An aspartate ends the chain of this target, a bacterial DUF2442 domain-containing protein, putting an acidic side chain at the tip of a leucine- and proline-containing tail. The binder is an antibody Fv, numbered sequentially along each chain. All structures and binding outcomes here come from computation, not from measurement.

Target: MSSRKSTPRTSSSAGTNTFTAEPRAAGIDFTDDTLILRLADGRRLLVPLDWLPRLKNASASDRSRYELIDGGEEIRWPTLDEDLSVPGLLGLPD

Starting Fv: VH: QVQLVQSGAEVKKPGASVKVSCRASGYTITDGAISWVRQAPGQGLEWMGWIDPEEGETDYSQKLQGRVTMTTDTSTNTVYMELRTLQSDDTAVYYCARDRNRLPWFLSGESFGVWGQGTTVTVSS VL: DVVMTQSPLSLPVTLGQPASISCRSSQSLLRRRGRNYLNWFQQGPGQSPRRLIYKGSYRASGVPDRFSGSGSGTDFTLKISRVEAEDVGVYYCMQDSGNRYTFGGGTKVEIK

The predicted pose of the binder on its target:
């Protein structure tokens, strides 16, 4: 596979948040016990399905039927009556 | 098919108490709280309080503090609302509703999406 | 306590025409992440309330797209773009921004 080079970011405001925009979902994947949240900025967040009982107990078809709302700040499964806040999953305060 | 099924209508005299049940099906009541809402004849909706079944935590409207008690029985997937020292202006339809605001805020999407059918309580001498 | 004020109290409407209902709160319902803790319900005669809108502007599942919620902070509006016969009933806003919730007084929508 190709090697990847990483260039350190140089900032005159070192110590400020580099993620000042609200985090947004780009997509969702599942394993047997984990929701994998793909963020628009390239990060992935792994969320235990034990936190999400409706998704844990849902069929693969129902799990795949989600909508990204508010530009991806919220994820909604209409058939499961479940909403997830992307900032909330990242531990940001409400 | 998530449902909340309430106990039947009650007729009470002033000074008595009433206890209304609300049984959940299609989900376990530890998935959030239950709120109670009442509606006097020809009047608007009035929130009464919620109960979170996990530890039995409650919060009640200021108006009803001291007269209302909410309890749960997780073995029957049921919550109860008891209103004491009834007066004629407690005549109302009493509703339970699913309340997900007590869950972690990343799950606080659709609260009050499921309501019970209502229980009519009539207080008359 | 948060006071919720609805207007108008009664709203006679013509089928096929738009309708608009106002709700004002005594304090801001906006959280730091841009979420407004304001809900709208419809209650038909003899029925339990049905949720229409949550978080100020999100349409609940199964609610027709002629219903929309707007506003932020203390002032909110429910709009029906084209009123249909089944839209009659009483509409309530409700705040759930803290531990204790408050309903507005209701707006009765009826066909002229």
């Amino acid at each position: 596979m190709s090697s990847r080079k990483s260039t350190p970011r140089t900032s005159s405001s070192a110590g400020t948040n580099t993620f000042t925009a609200e985090p947004r979902a780009a997509g969702i994947d599942f394993t047997d016990d984990t929701l994998i949240l793909r963020l628009a900025d390239g990060r992935r967040l792994l969320v235990p399905l034990d936190w999400l009982p409706r998704l844990k107990n849902a069929s693969a078809s129902d799990r795949s039927r989600y909508e990204l709302i508010d530009g991806g700040e919220e994820i909604r499964w209409p058939t499961l009556d479940e909403d997830l806040s992307v900032p909330g999953l990242l531990g940001l305060p409400d | 098919q998530v449902q909340l099924v309430q106990s039947g209508a009650e007729v009470k005299k002033p000074g008595a108490s009433v206890k209304v049940s609300c049984r959940a099906s299609g989900y376990t009541i530890t998935d959030g709280a239950i709120s109670w809402v009442r509606q006097a004849p020809g009047q608007g909706l009035e929130w009464m309080g919620w109960i979170d079944p996990e530890e039995g935590e409650t919060d009640y409207s200021q108006k009803l503090q001291g007269r209302v008690t909410m309890t749960t029985d997780t073995s029957t997937n049921t919550v109860y609302m008891e209103l004491r020292t009834l007066q004629s202006d407690d005549t109302a339809v009493y509703y339970c509703a699913r309340d997900r605001n007590r869950l972690p805020w990343f799950l606080s999407g659709e609260s009050f999406g499921v309501w019970g059918q209502g229980t009519t309580v009539t207080v008359s001498s | 306590d948060v006071v919720m004020t609805q207007s108008p109290l009664s709203l006679p409407v013509t089928l096929g025409q738009p309708a608009s209902i106002s709700c004002r709160s005594s304090q801001s319902l906006l959280r730091r992440r841009g979420r407004n803790y304001l809900n709208w319900f419809q209650q038909g005669p003899g029925q339990s309330p049905r949720r229409l809108i949550y978080k100020g502007s999100y349409r609940a599942s199964g609610v027709p797209d002629r219903f929309s919620g707007s506003g932020s902070g203390t002032d909110f509006t429910l709009k029906i773009s084209r009123v249909e016969a089944e839209d009659v009933g009483v509409y309530y806003c409700m705040q759930d921004s803290g531990n204790r919730y408050t309903f507005g007084g209701g707006t009765k929508v009826e066909i002229k």

That aspartate is D94, and light-chain CDR-L1 gathers around it. Heavy-chain W105 and F106, in CDR-H3, cover a largely nonpolar patch running from the target's W51 to the tail. Nearby, the target presents acidic E74, D81, E82 and D83 and basic R54 and R76. Each round is compared with the current lead, initially this Fv.

## Round 1: heavy-chain P104G

Heavy-chain P104G is predicted to be deleterious. The CDR-H3 proline has no stable target contact, and the glycine variant cannot be docked with confidence. Proline restricts the backbone while glycine frees it, so P104 may help position neighbouring W105 and F106.

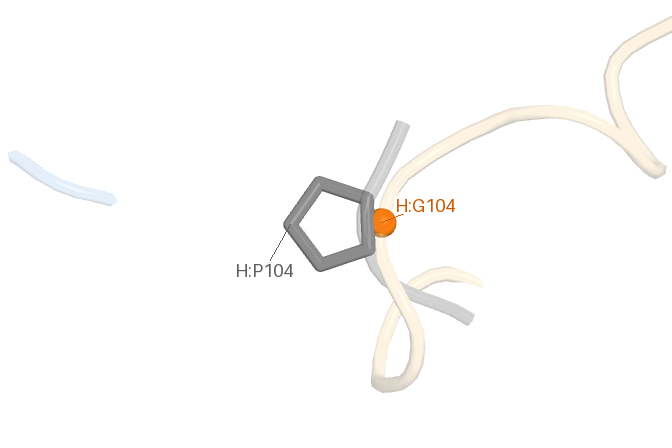
Heavy-chain P104G, with no target residue near enough to draw; close-ups show old side chains in gray, new ones in orange and target residues in blue. Only one of the repeated predictions is pictured each time, with dashes for its possible hydrogen bonds; the description keeps to bonds found in a majority of the models.

## Round 2: heavy-chain R98H/W105I

With heavy-chain R98H/W105I, predicted affinity is about unchanged, and the current lead stays. In CDR-H3, histidine gives up R98's salt bridge to target D81 but eases its like-charge approach to R54. W105 lies across target S85, P87, G88, P93 and D94. In a shifted pose, I105 instead takes over F106's contacts with W51, L89 and the S85 backbone, while F106 moves to E82 and L84. That rearrangement may compensate for the missing tryptophan.

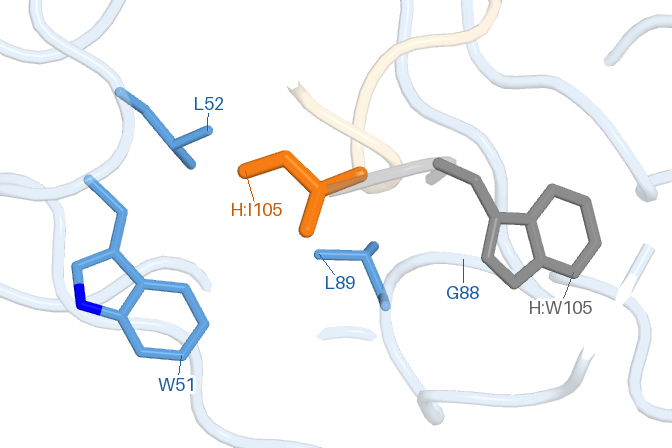
Heavy-chain W105I beside target W51, L52, G88 and L89, with the old binder overlaid on the new pose.

## Round 3: light-chain R32Y/R33D

Light-chain R32Y/R33D is predicted to be strongly deleterious. In CDR-L1, R32 rests on target P93, while R33 pairs with E22, lies against P87, L92 and D94, and hydrogen-bonds to the P93 backbone. The variant has no reliable placement. An aspartate between acidic E22 and D94 is a plausible problem, though the tyrosine may contribute.

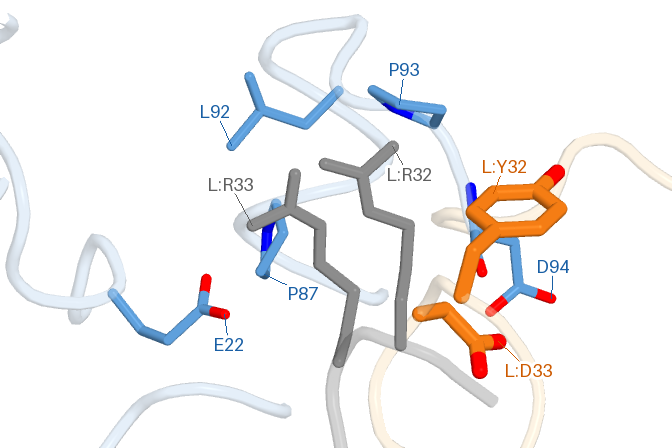
Light-chain R32Y/R33D overlaid on the earlier pose, with target E22, P87, L92, P93 and D94.

## Round 4: heavy-chain R100E with light-chain S61G

Predicted affinity is lower for heavy-chain R100E with light-chain S61G. R100 in CDR-H3 pairs with target E82 while sitting near positive R54. Glutamate pairs with R54 but faces negative E82, trading one repulsion for another, and heavy-chain D31 loses its own bridge to R54. Position 61 in CDR-L2 only grazes the target with either residue, but its share cannot be separated.

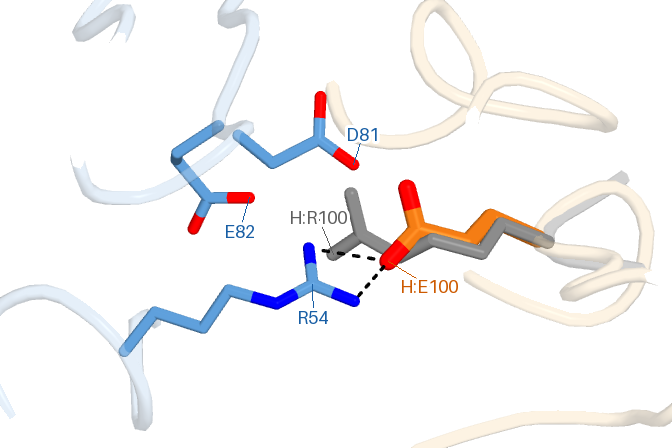
Heavy-chain R100E with target R54, D81 and E82.

## Round 5: heavy-chain G113P

Heavy-chain G113P brings a large drop in predicted affinity. This CDR-H3 glycine makes no lasting target contact, and the proline variant yields no dependable pose. The base of the loop may need glycine's small size or backbone freedom.

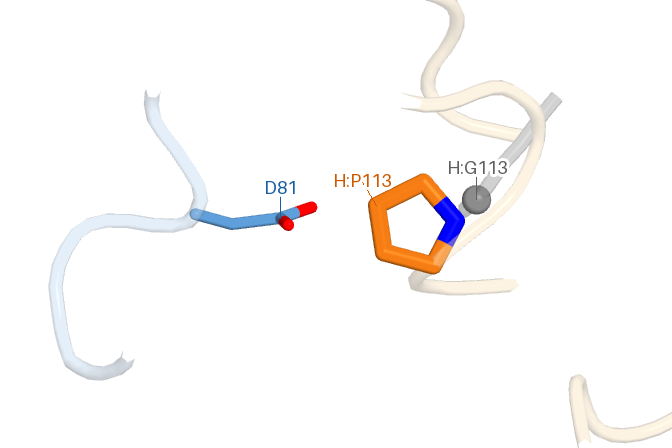
Heavy-chain G113P with target D81.

## Round 6: light-chain R31N/R33N

Light-chain R31N/R33N is predicted to be deleterious. N31 still touches target D94, but a hydrogen bond replaces the salt bridge. N33 keeps the bond to the P93 backbone while losing the E22 bridge and the packing along the tail. Short, neutral amides seem to lack the reach and charge that suit this acidic corner.

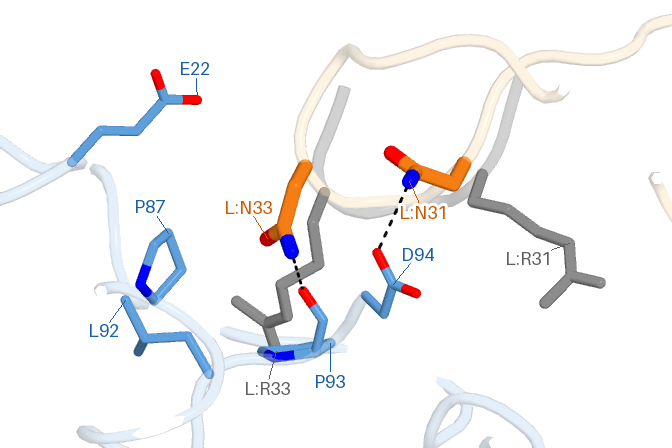
Light-chain R31N/R33N with target E22, P87, L92, P93 and D94, the old binder overlaid on the new pose.

## Round 7: heavy-chain E110S with light-chain S97F

Predicted affinity is higher for heavy-chain E110S with light-chain S97F, and this becomes the current lead. E110 in CDR-H3 bridges to target R76 but also presses against acidic D81; serine holds neither contact. Position 97 in CDR-L3 has no consistent target contact before or after.

Elsewhere, heavy-chain D31 trades its R54 bridge for packing on P53, heavy-chain R98 settles against R54, and light-chain R32 gains a backbone hydrogen bond with D94. Removing a carboxylate beside D81 could help, as could an indirect effect of the phenylalanine.

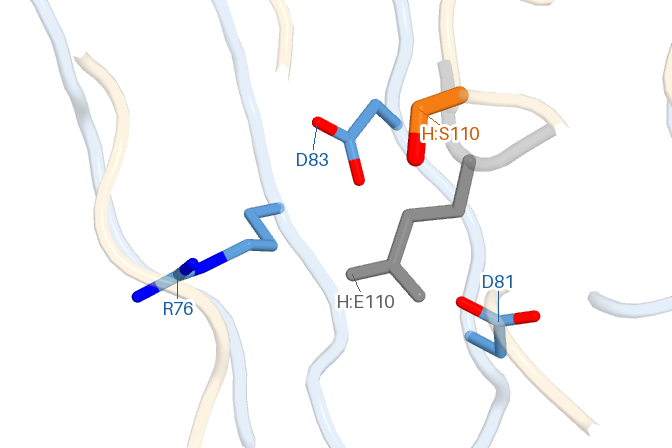
Heavy-chain E110S with target R76, D81 and D83.

## Round 8: heavy-chain L107P with light-chain R35I

Heavy-chain L107P with light-chain R35I is predicted to be strongly deleterious. L107 in CDR-H3 only skims the target, whereas proline sits against E74, D83 and L84 in a shifted pose. Heavy-chain W105 moves toward W51, losing G88 and its bond to the L92 backbone. In CDR-L1, isoleucine forfeits R35's salt bridges to target E74 and D94. A distorted loop, the lost charge, or both could be responsible.

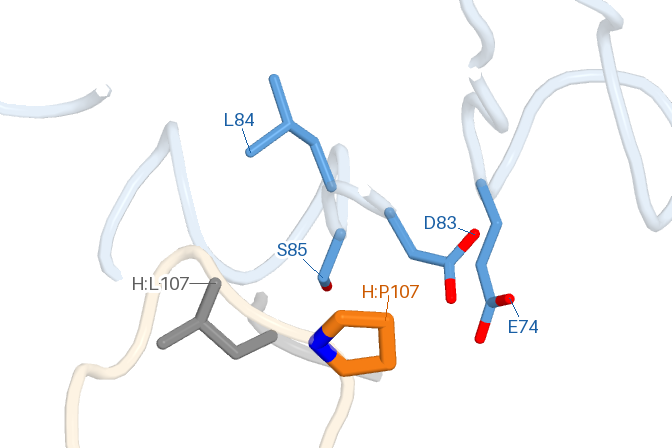
Heavy-chain L107P with target E74, D83, L84 and S85, the old binder overlaid on the new pose.

## Round 9: heavy-chain R100S

Heavy-chain R100S is predicted to be neutral and is not kept. In the current lead R100 merely brushes target R54, and serine makes no persistent contact. Nearby, heavy-chain S110 gains a hydrogen bond to R54 while S108 loses its bonds to E74 and D83. Arginine appears dispensable here, suggesting that round 4 reflects the added negative charge, the partner change or the different lead.

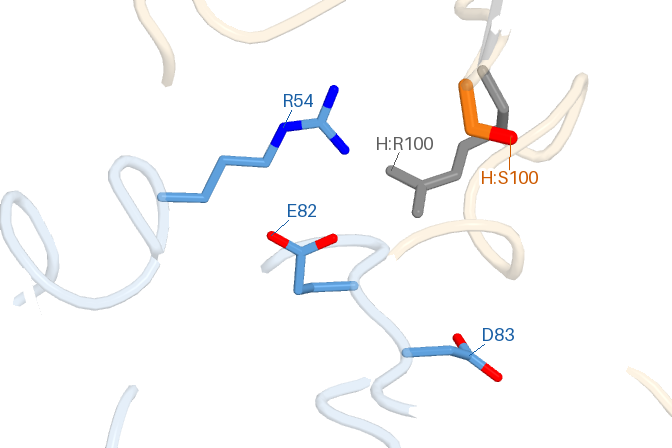
Heavy-chain R100S with target R54, E82 and D83.

## Round 10: light-chain R32Y

On its own, light-chain R32Y lowers predicted affinity. Tyrosine lies against target P93 and D94, but the backbone hydrogen bond with D94 disappears. Heavy-chain W105 also loses S85, P93 and its bond to the L92 backbone, bonding to G88 instead. The bulky ring may unsettle the tail that both chains grip.

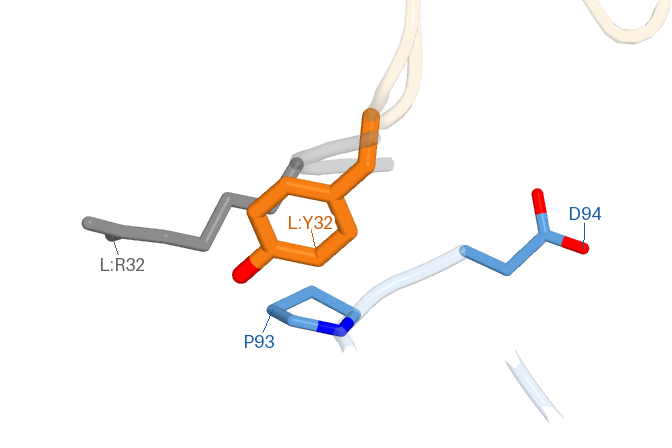
Light-chain R32Y with target P93 and D94.

## Round 11: heavy-chain G113N with light-chain Y54L

Predicted affinity is much lower with heavy-chain G113N and light-chain Y54L. Asparagine gains a hydrogen bond to target D81, which glycine hardly reaches. Framework Y54 hydrogen-bonds to target R76 and D83 and rests on D83, while leucine scarcely meets either. Those lost bonds may matter, but so may replacing G113, as round 5 suggests.

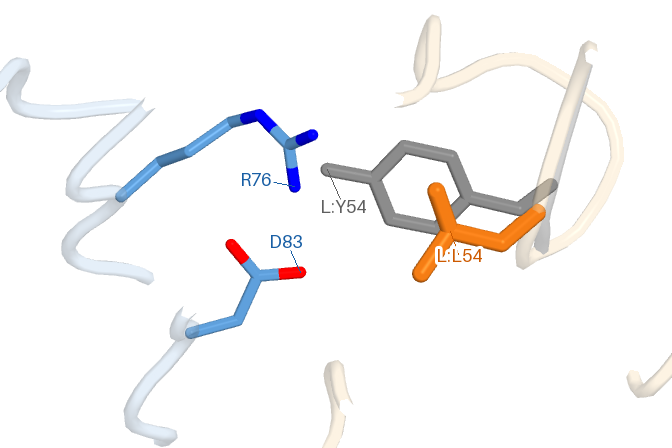
Light-chain Y54L with target R76 and D83.

## Round 12: light-chain R32N

Light-chain R32N is predicted to be neutral, so arginine stays. Asparagine preserves the backbone hydrogen bond with target D94 and adds another to that residue's backbone, while light-chain R33 loses contact with P87. Taken with round 10, this suggests position 32 needs no charge and accepts a small polar group more readily than a ring.

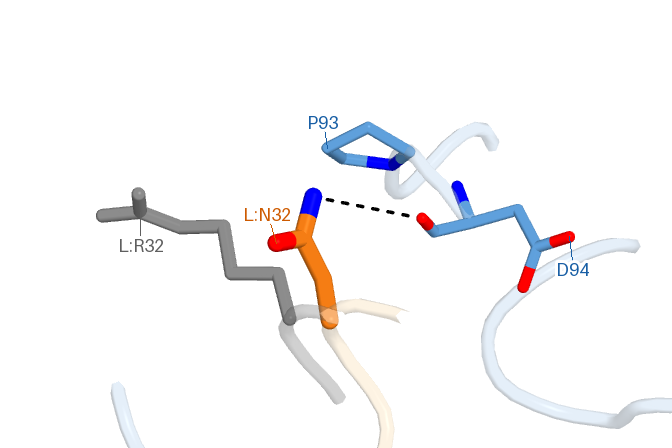
Light-chain R32N with target P93 and D94.

## Round 13: heavy-chain G32D

Heavy-chain G32D is predicted to be beneficial and joins the current lead. Glycine in CDR-H1 offers the target no regular contact, whereas aspartate forms a salt bridge with R54. Heavy-chain R98 stops packing against R54, and light-chain R32 and R33 lose some tail contacts. The gain probably comes from giving R54 an acidic partner amid the binder's arginines.

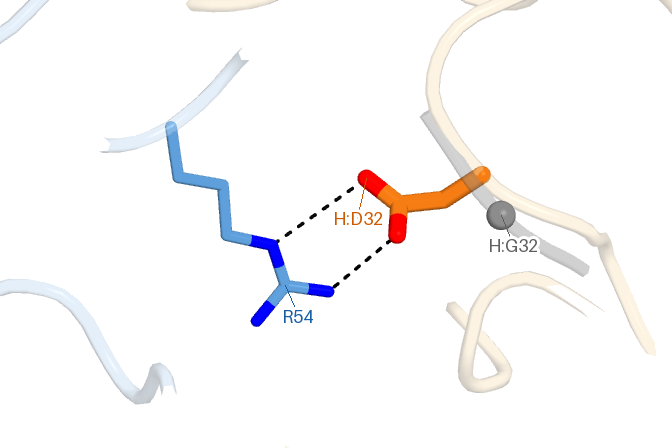
Heavy-chain G32D with target R54.

## Round 14: heavy-chain W105R with light-chain R32G

Predicted affinity falls sharply with heavy-chain W105R and light-chain R32G. Arginine keeps the hydrogen bond to the target's L92 backbone but none of tryptophan's broad packing from S85 to D94. Light-chain G32 all but leaves D94, and R31 loses its bridge there. Isoleucine at 105 found other nonpolar contacts in round 2, so a charge probably fits this patch poorly, although the glycine may also loosen CDR-L1.

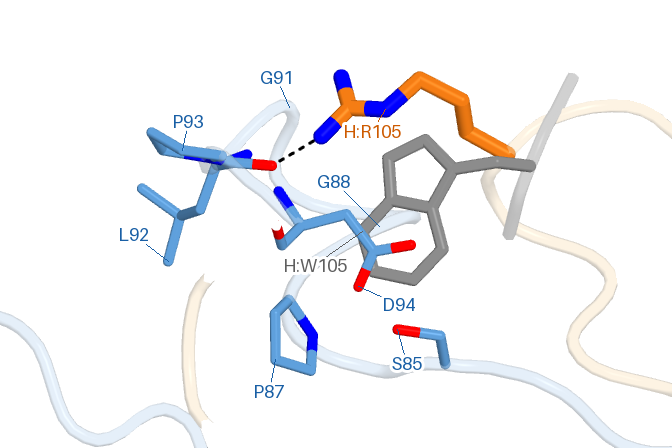
Heavy-chain W105R with target S85, P87, G88, G91, L92, P93 and D94.

## Round 15: light-chain Y37S

Light-chain Y37S is predicted to be deleterious. This CDR-L1 tyrosine hydrogen-bonds to target D94. Serine also has a hydroxyl but is apparently too short to deliver it. Light-chain R33 loses its bond to the P93 backbone too, and a new bridge from light-chain R35 to D70 does not appear to compensate.

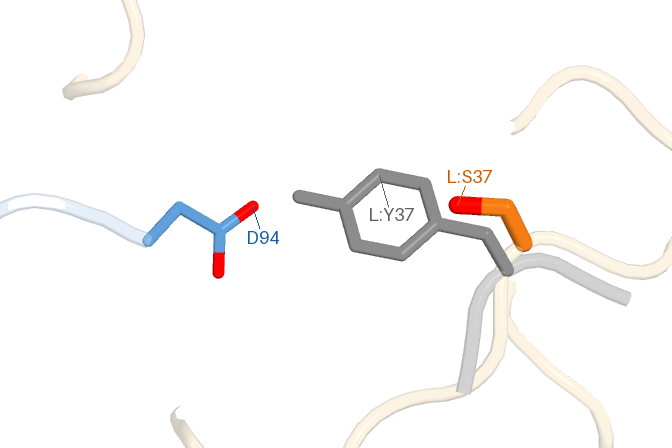
Light-chain Y37S with target D94.

## Round 16: heavy-chain D99E with light-chain Y54F

For heavy-chain D99E with light-chain Y54F, predicted affinity is far lower. D99 in CDR-H3 has no firm target contact, and glutamate only grazes R54. Phenylalanine still lies against target R76 and D83 but cannot hydrogen-bond to them. Together with round 11, this points to Y54's hydroxyl, though neither round isolates it and E99 could disturb its own loop.

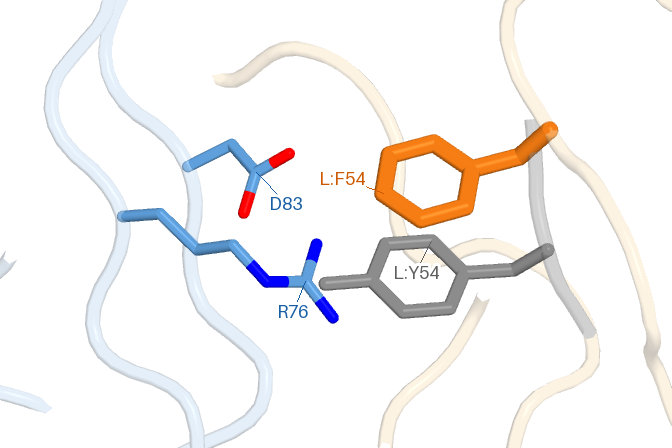
Light-chain Y54F with target R76 and D83.

## Round 17: light-chain L30V/Y58T

Light-chain L30V/Y58T is predicted to be beneficial and is carried forward. Position 30 in CDR-L1 has no sustained target contact as either residue. Y58 in CDR-L2 lies against target I69 and D70 and hydrogen-bonds to D70, all of which threonine gives up. The contacts do not explain the gain, and neither change can be credited alone.

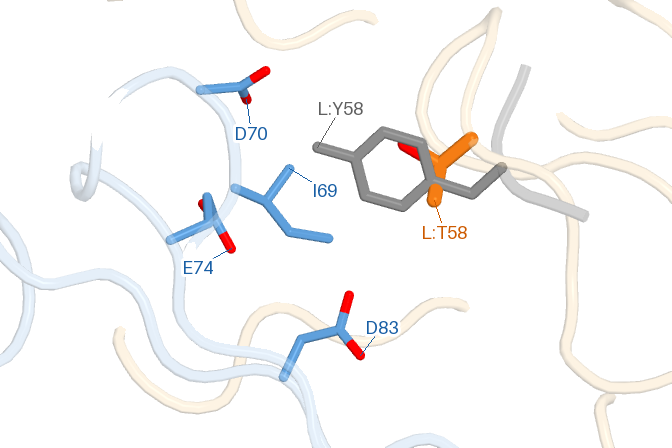
Light-chain Y58T with target I69, D70, E74 and D83.

## What this target wants

The best design comes from round 17 and carries heavy-chain G32D/E110S and light-chain L30V/Y58T/S97F. Its predicted affinity is far higher than the starting Fv's, and its interface is modelled with confidence.

Final Fv: VH: QVQLVQSGAEVKKPGASVKVSCRASGYTITDDAISWVRQAPGQGLEWMGWIDPEEGETDYSQKLQGRVTMTTDTSTNTVYMELRTLQSDDTAVYYCARDRNRLPWFLSGSSFGVWGQGTTVTVSS VL: DVVMTQSPLSLPVTLGQPASISCRSSQSLVRRRGRNYLNWFQQGPGQSPRRLIYKGSTRASGVPDRFSGSGSGTDFTLKISRVEAEDVGVYYCMQDFGNRYTFGGGTKVEIK

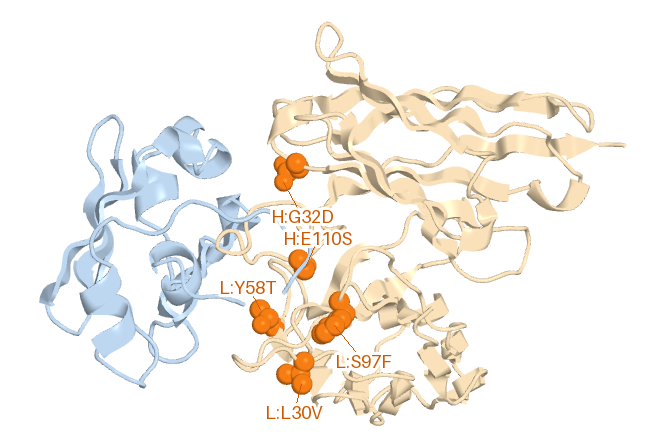
The final complex, with the target pale blue, the binder pale orange and side chains that differ from the start as orange spheres.

The predictions favor large nonpolar side chains at heavy-chain 105 and 106, covering target W51, L52 and the stretch from P87 into the tail. They favor long basic residues at light-chain 31 and 33, facing D94 and E22, with tyrosine at light-chain 37 reaching D94.

Along the acidic strands, the final model uses hydroxyls from light-chain Y54 and heavy-chain S108 and positive charges from light-chain R51 and K55 to meet E74, D81 and D83. Target R54 is best served by aspartate at heavy-chain 32. Heavy-chain 100 tolerates serine, and light-chain 32 tolerates asparagine.

The predictions argue against replacing heavy-chain P104 or G113, which probably shape CDR-H3, and against tyrosine at light-chain 32 or serine at 37. Less certainly, because these changes came in pairs, they discourage acids facing E22, D81 or E82, a charge at heavy-chain 105, proline at heavy-chain 107, and loss of the hydroxyl on light-chain Y54.